# Designing a Minibinder for a Brevibacillus Iron-Sulfur Protein

The target is 2Fe-2S iron-sulfur cluster binding domain-containing protein 2 from Brevibacillus.

Target sequence: MDQSGCVTVTVVQGEERSHLSVRTGGNLLLAMVRERFPVDFACTTGKCATCRLRMEIPPGSASEPSPTERYRLGADFAAGLRLSCQVYVTGPLTVYLPTSG

Starting binder: GPKRQKFSKRQAQAVYNQFLANLSPEKREKARRLMKEVAEEGPGDDEAWEALRDALIALIDPEKRRPLRLQAEFLVDPLQDVGPEFDFDAPQ

The predicted pose of the binder on its target:
């Protein structure tokens, strides 16, 4: 958390790492879309699970999941998955992209 | 770093449908015209695509702008990747 108003998200795919700067409160899926990371989506509202990714979110680094997100994720939430379209970043976190396929 | 992608027609269609669903019929038609004109010039003019984003946001009534701004922002990069092949007139 280096500059006022922005936080760093680490984007990992296999052994590759990149850093993504996100304005505090910014939408994670949008930030990844703008940088062309290989994230899939079919909606941006949390009504599907297509943007679901594994994440490591330290306490306070992202918005708490809404009831919609919790419902859509079900047991996946306990496994560390979040819907990236519903994640609003407030501190450093790590997101894992699928390796090809 | 991680691989980067070009967005698919399916991804572009999804965000296009979401954006248009929240506009009045008159504003839908204007939005379609703007997107089509920029897309027909191709993906190479980044300045035109950024101007499209601002133009789409400006179509949104001020009281609805905050929630719908995000939809316009999600739309531009996928449309730029698909370009003139995108079917702006496809049935929903």
């Amino acid at each position: 958390m280096d500059q006022s108003g922005c936080v760093t998200v680490t984007v990992v795919q296999g052994e590759e790492r990149s850093h993504l700067s996100v304005r505090t409160g910014g939408n994670l899926l949008l930030a990844m879309v703008r940088e062309r990371f290989p994230v899939d989506f079919a909606c941006t509202t949390g009504k599907c699970a297509t943007c679901r990714l594994r994440m490591e979110i330290p306490p306070g680094s992202a918005s708490e999941p809404s009831p919609t997100e919790r419902y859509r994720l079900g047991a996946d939430f306990a496994a560390g998955l979040r819907l990236s379209c519903q994640v609003y970043v407030t501190g450093p976190l790590t997101v894992y992209l699928p390796t090809s396929g | 770093g991680p691989k980067r992608q070009k967005f698919s027609k399916r991804q572009a269609q999804a965000v296009y449908n979401q954006f248009l669903a929240n506009l009045s019929p008159e504003k839908r038609e204007k939005a379609r015209r703007l997107m089509k004109e920029v897309a027909e010039e191709g993906p190479g003019d980044d300045e035109a695509w950024e101007a499209l984003r601002d133009a789409l946001i400006a179509l949104i009534d001020p009281e609805k702008r905050r929630p719908l701004r995000l939809q316009a922002e999600f739309l531009v990069d996928p449309l730029q990747d698909v370009g003139p092949e995108f079917d702006f007139d496809a049935p929903q």

All structures and binding effects here are computed rather than measured, so experiments might disagree with them.

## 1. Pro2 to Lys

In the starting binder, our first template, loop residue Pro2 rests against target Val11, Gln13, Glu16, Arg17, Ser18 and Phe37. Mutating it to Lys is predicted to impair binding, so the template stands. The variant cannot be placed reliably on the target, but a flexible, charged chain is plausibly a poor substitute for a compact ring.

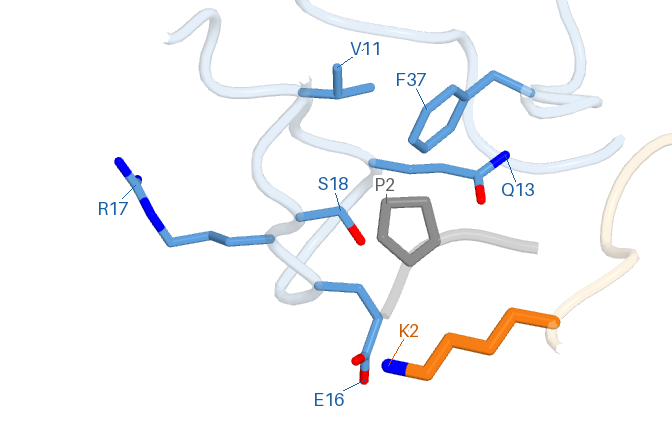
Pro2 (gray) to Lys (orange), overlaid on the template's pose, with target Val11, Gln13, Glu16, Arg17, Ser18 and Phe37 in blue. Each close-up shows one of several predicted models, with close polar atoms joined by dashes; the text follows the consensus of the predictions, so the two can differ.

## 2. Phe7 to Met

Binder Phe7, in the same loop, touches target Val33, Arg36 and Phe41. With Met here, predicted affinity is lower, and Phe stays. The variant's binding geometry is uncertain, though this patch may prefer a flat aromatic ring.

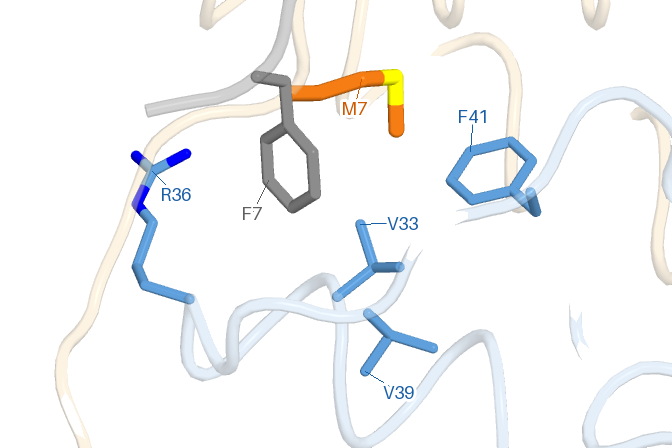
Phe7 to Met, with target Val33, Arg36, Val39 and Phe41.

## 3. Glu73 to Ile

Glu73, on binder helix 4, lies against target Leu30. The Ile variant underperforms in silico and is dropped. No dependable pose emerges, and the contacts do not explain why a nonpolar residue fares worse beside a leucine.

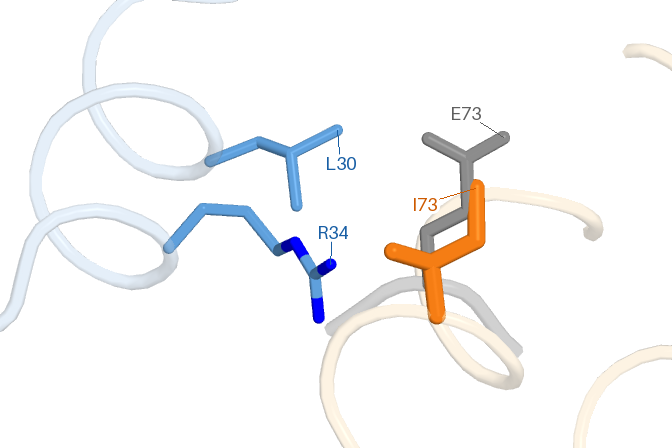
Glu73 to Ile, with target Leu30 and Arg34.

## 4. Phe7 to Tyr

Mutating binder Phe7 to Tyr adds a hydroxyl to the ring that meets target Val33, Arg36 and Phe41. This is predicted to improve binding, and the variant becomes the template. Tyr keeps those contacts and hydrogen bonds to the backbone of target Phe37, while binder Pro78 gains contact with target Phe41. The hydroxyl probably anchors the loop without sacrificing packing.

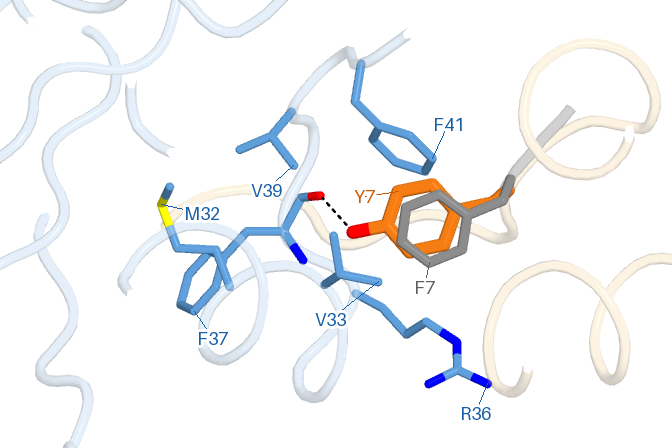
Phe7 to Tyr, with target Val33, Arg36, Phe37 and Phe41.

## 5. Gln11 to Phe

On binder helix 1, Gln11 hydrogen bonds to target Asp40 and the Val39 backbone, and leans on Phe41. Phe is computed to be strongly unfavorable, so Gln remains. The complex is no longer modelled reliably, perhaps because the bulky ring can supply neither hydrogen bond.

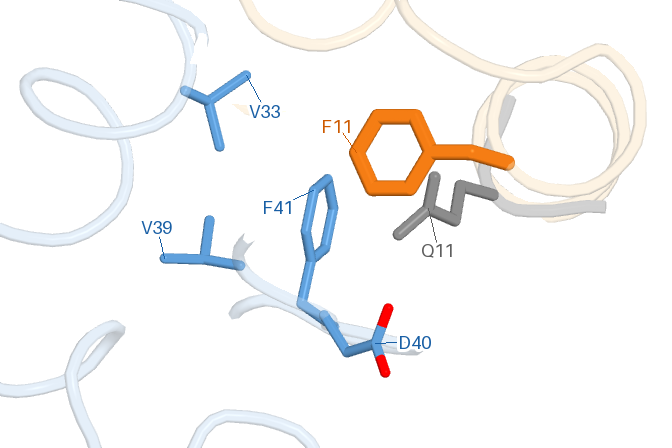
Gln11 to Phe, with target Val33, Val39, Asp40 and Phe41.

## 6. Val15 to Leu

A helical turn along, binder Val15 touches target Phe41. Predicted affinity is much lower with Leu, and the template is unchanged. Without a trustworthy pose the reason is tentative: Leu branches farther from the backbone and may crowd the target.

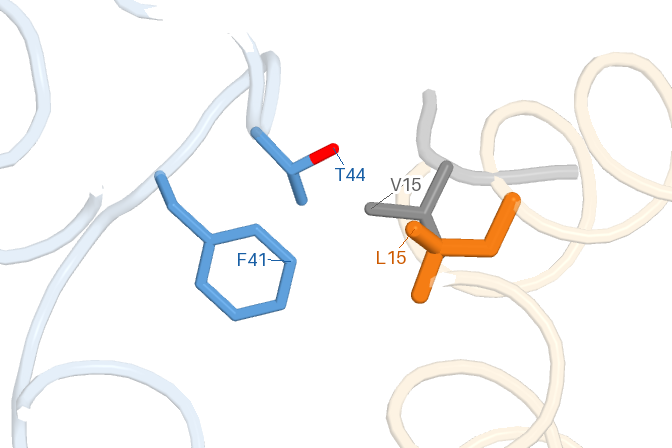
Val15 to Leu, with target Phe41 and Thr44.

## 7. Glu50 to Asp

Glu50, on binder helix 3, forms a salt bridge with target Arg34. Shortening it to Asp is predicted to be harmless but brings no gain, so Glu stays. Asp makes no lasting target contact, suggesting that the bridge contributes little.

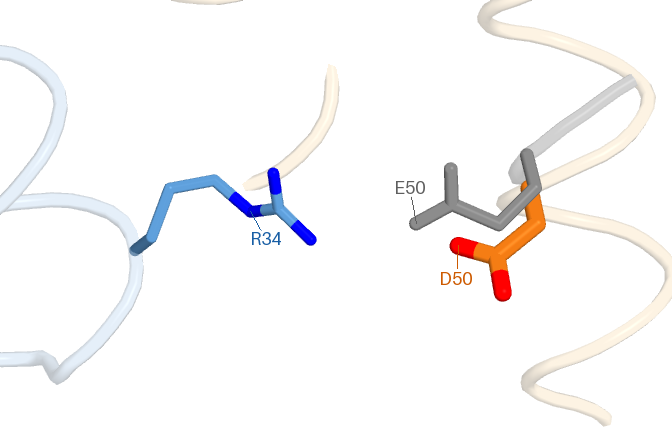
Glu50 to Asp, with target Arg34.

## 8. Leu70 to Phe

Leu70, on binder helix 4, sits against target Asn27 and Leu30. Mutation to Phe is predicted to be harmful and is not kept. The ring retains both neighbors and also reaches target Thr44, so lost contacts do not explain the result. Its shape may simply fit less comfortably.

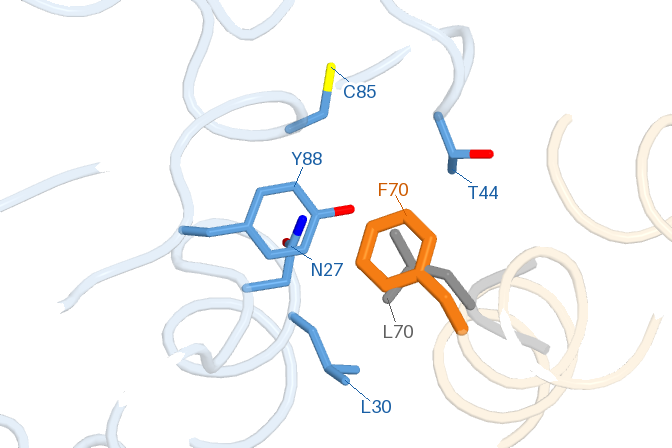
Leu70 to Phe, with target Asn27, Leu30, Thr44, Cys85 and Tyr88.

## 9. Lys3 to Asn

In this template, binder loop residue Lys3 only grazes target Gln13, Arg36, Phe37 and Pro38. Asn is predicted to impair binding severely, so Lys remains. Asn merely brushes target Arg36, binder Gly1 loses its backbone hydrogen bond to target Glu16, and binder Pro2 leaves target Val11 and Gln13. Position 3 may therefore matter by holding its neighbors in place.

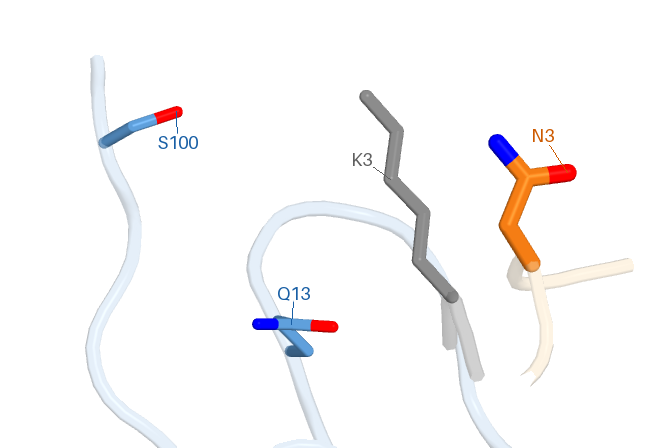
Lys3 to Asn, with target Gln13 and Ser100.

## 10. Gln11 to Asn

Mutating binder Gln11 to Asn shortens the amide side chain that engages target Val39, Asp40 and Phe41. The variant underperforms badly in silico and is discarded. Asn keeps the Asp40 bond and Phe41 packing, but bonds to the backbone of Phe41 instead of Val39.

Elsewhere, binder Tyr7 gains a bond to the target Val33 backbone, while binder Arg4, Asp77 and Pro78 lose interactions with target Ser18, Arg36 and Phe41, respectively. Together with the Phe variant, this suggests that position 11 needs both the polarity and the reach of Gln.

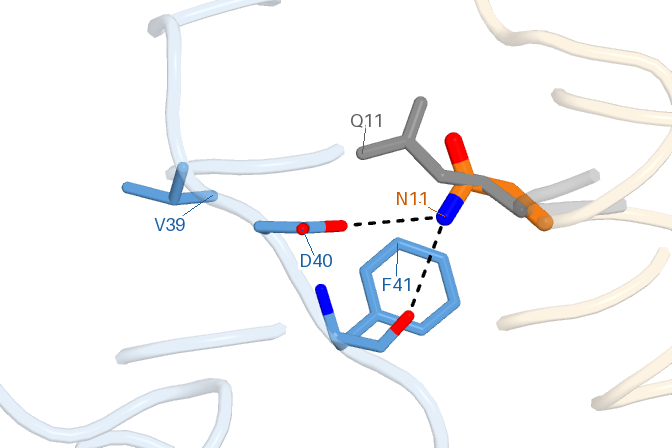
Gln11 to Asn, with target Val39, Asp40 and Phe41.

## 11. Tyr7 to Trp

Binder Tyr7 contacts target Val33, Arg36 and Phe41 and bonds to the Phe37 backbone. Enlarging it to Trp is computed to be unfavorable, so Tyr stays. Trp keeps the packing but bonds to the Val33 backbone instead. Binder Asp77 parts from target Arg36, and binder Pro78 from target Phe41. Given the Met result too, a single aromatic ring seems the best fit.

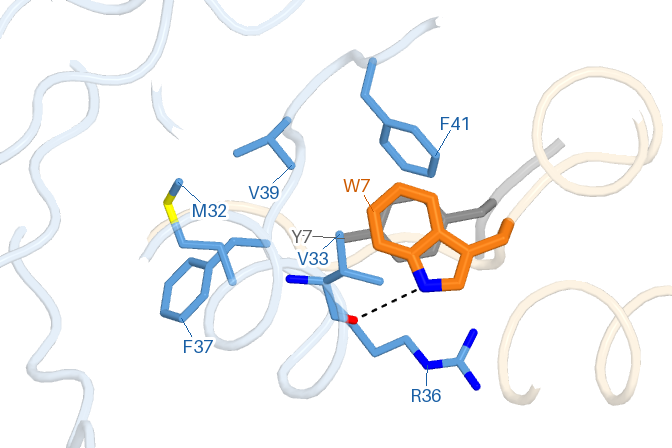
Tyr7 to Trp, with target Val33, Arg36, Phe37 and Phe41.

## 12. Phe74 to Ile

Phe74, on binder helix 4, meets target Leu29, Leu30 and Thr44. With Ile, predicted affinity is much higher, and this variant becomes the template. Ile touches both leucines and target Phe41. Binder Gln71 gains a hydrogen bond to the target Cys43 backbone and binder Asp77 reaches target Val33, although binder Gln18 loses its bonds to target Thr44 and binder Gln5 leaves target Phe37. The smaller side chain probably lets helix 4 settle more snugly.

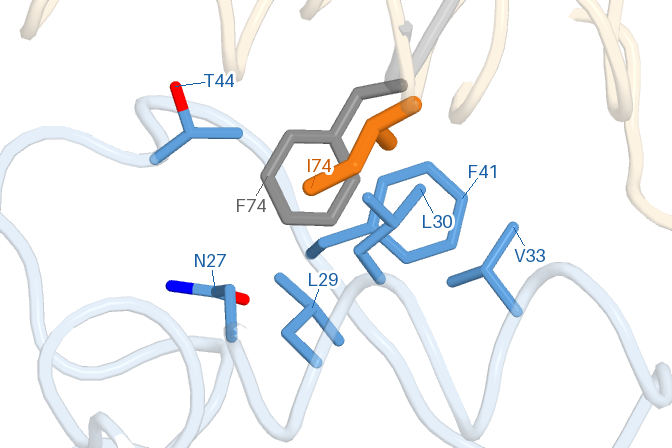
Phe74 to Ile, with target Leu29, Leu30, Val33, Phe41 and Thr44.

## 13. Gln5 to Val

Binder loop residue Gln5 touches target Pro38 and shares a backbone-to-backbone hydrogen bond with target Arg36. Val leaves predicted affinity about the same and is not adopted. Both interactions persist, though binder Lys3 loses its backbone bond to target Gln13. Position 5 appears to work mainly through its backbone.

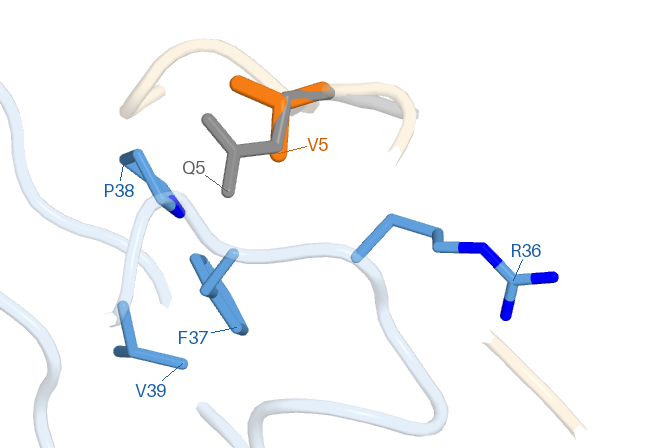
Gln5 to Val, with target Arg36, Phe37, Pro38 and Val39.

## 14. Asp77 to Ile

Asp77, on binder helix 4, touches target Val33, Arg34 and Arg36 and forms salt bridges with both arginines. The Ile variant outperforms the template in silico and replaces it. Ile keeps the same neighbors without the bridges. Binder Leu70 gains contact with target Leu30 and Thr44, and binder Val15 with target Ala42.

Meanwhile, target Arg34 loses its bridge to binder Glu50 and its packing with binder Arg53, and binder Asp81 stops packing against target Arg36. Nonpolar contact with Val33 and the arginines' hydrocarbon stems may be worth more than charge pairs that compete with water.

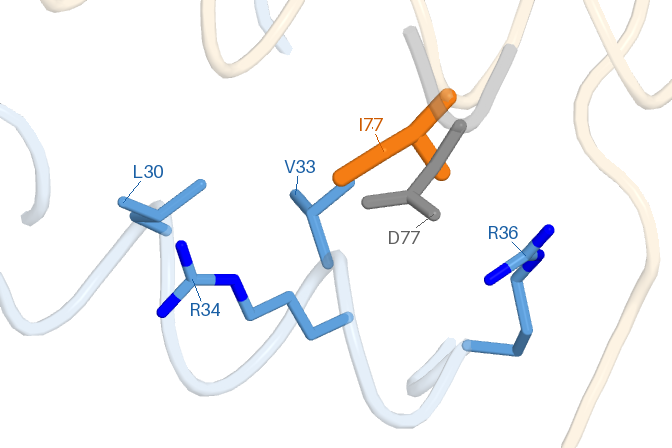
Asp77 to Ile, with target Leu30, Val33, Arg34 and Arg36.

## 15. Val15 to Ile

Binder Val15 now contacts target Phe41 and Ala42. Mutation to Ile is computed to be neutral, and Val stays. Ile touches only Phe41. Like Val, it branches at the beta carbon, which may explain why it is tolerated where Leu, in an earlier template, is not.

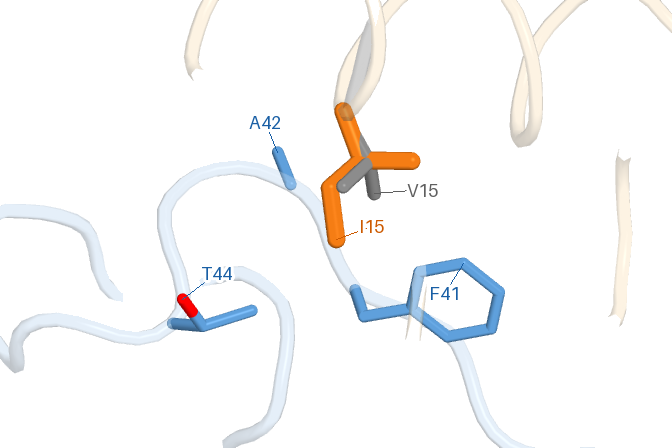
Val15 to Ile, with target Phe41, Ala42 and Thr44.

## 16. Gln5 to Lys

Mutating binder Gln5 to Lys puts a positive charge where the loop meets target Arg36 and Pro38. Predicted binding is essentially unchanged, so the template stands. The backbone bond to Arg36 survives, while the Pro38 contact lapses, as does that between binder Val15 and target Ala42. Again, the side chain seems secondary.

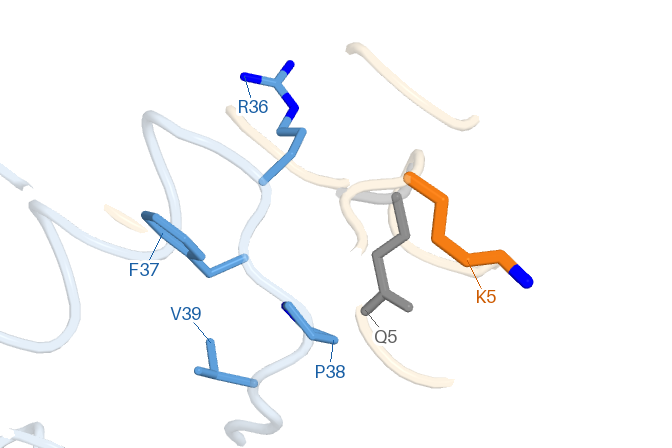
Gln5 to Lys, with target Arg36, Phe37, Pro38 and Val39.

## 17. Pro2 to Asn

Binder Pro2 still nestles among target Val11, Gln13, Glu16, Arg17, Ser18 and Phe37. Asn is predicted to be harmful, so Pro is retained. Asn finds no stable contact, binder Gly1 and Lys3 lose their backbone bonds to target Glu16 and Gln13, and binder Ile77 leaves target Arg36. As with Lys, losing the rigid ring probably loosens the binder's N-terminus.

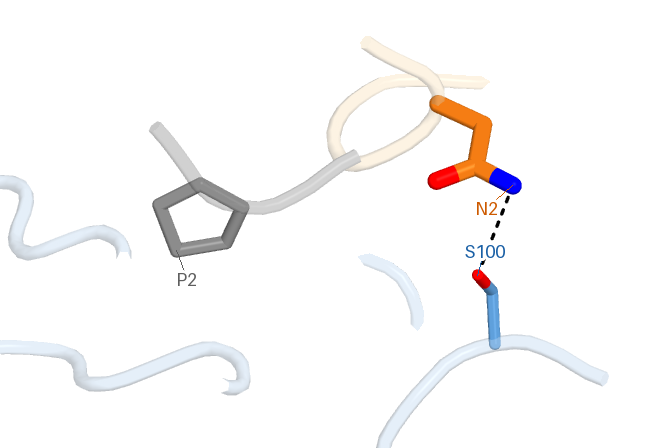
Pro2 to Asn, with the template overlaid on the variant's pose and target Ser100 shown.

## 18. Arg10 to Lys

Arg10, on binder helix 1, forms a salt bridge with target Asp40. Lys is predicted to be harmless, but offers no advantage and is not kept. It has no persistent target contact, and binder Val15 loses touch with target Ala42. This bridge appears dispensable.

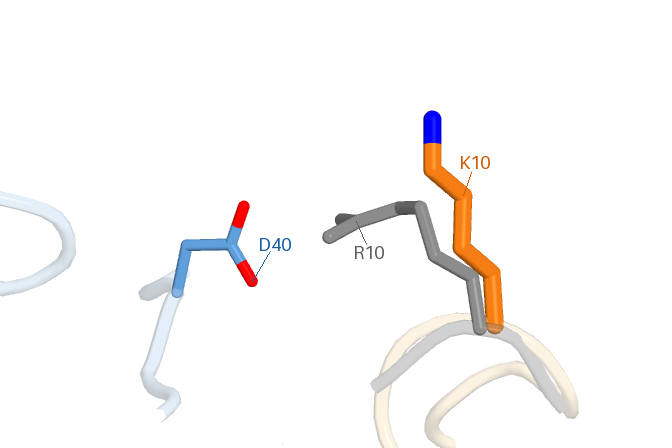
Arg10 to Lys, with target Asp40.

## 19. Pro78 to Val

Pro78, on binder helix 4, rests against target Phe41. The Val variant performs about equally in silico, so Pro stays. Val preserves that contact, binder Glu73 gains a salt bridge with target Arg34, and binder Asp81 replaces Ile77 in packing against target Arg36. Either small nonpolar residue seems adequate.

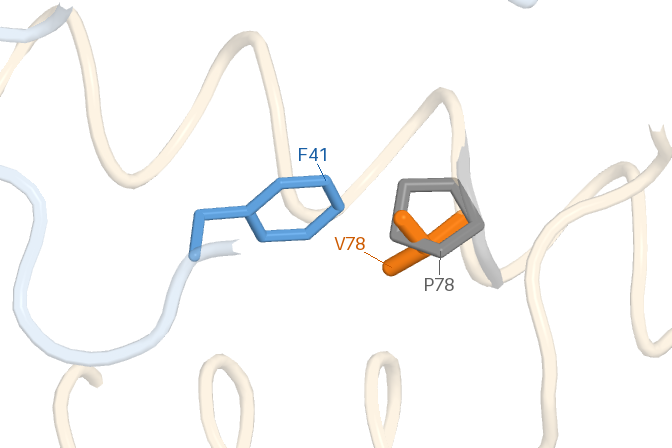
Pro78 to Val, with target Phe41.

## What the target wants from a binder

The best design carries Phe7 to Tyr, Phe74 to Ile and Asp77 to Ile, and its predicted affinity is much higher than the starting binder's.

Final binder: GPKRQKYSKRQAQAVYNQFLANLSPEKREKARRLMKEVAEEGPGDDEAWEALRDALIALIDPEKRRPLRLQAEILVIPLQDVGPEFDFDAPQ

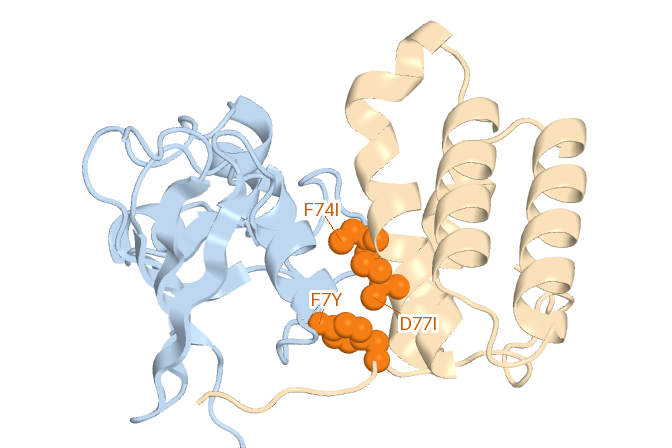
The final complex, with the target pale blue, the binder pale orange and side chains that differ from the start as orange spheres.

The predictions favor aliphatic side chains on binder helix 4: Leu70, Ile74 and Ile77 together cover the target surface around Leu30, Val33 and Phe41. In the binder's N-terminal loop, they favor rigid Pro2 against the target's strands, Lys3 beside it, and Tyr7, which pairs aromatic packing with a bond to the target Phe37 backbone. On binder helix 1, they favor Gln11, able to reach target Val39 and Asp40, and a beta-branched residue at position 15.

Binder positions 5, 10, 50 and 78 tolerate the mutations tried, and the salt bridges tested appear less important than close packing and bonds to the target's backbone. The predictions argue against Phe at binder positions 11, 70 and 74, Met or Trp at 7, Leu at 15, Ile at 73, Lys at 2, and Asn at 2, 3 or 11.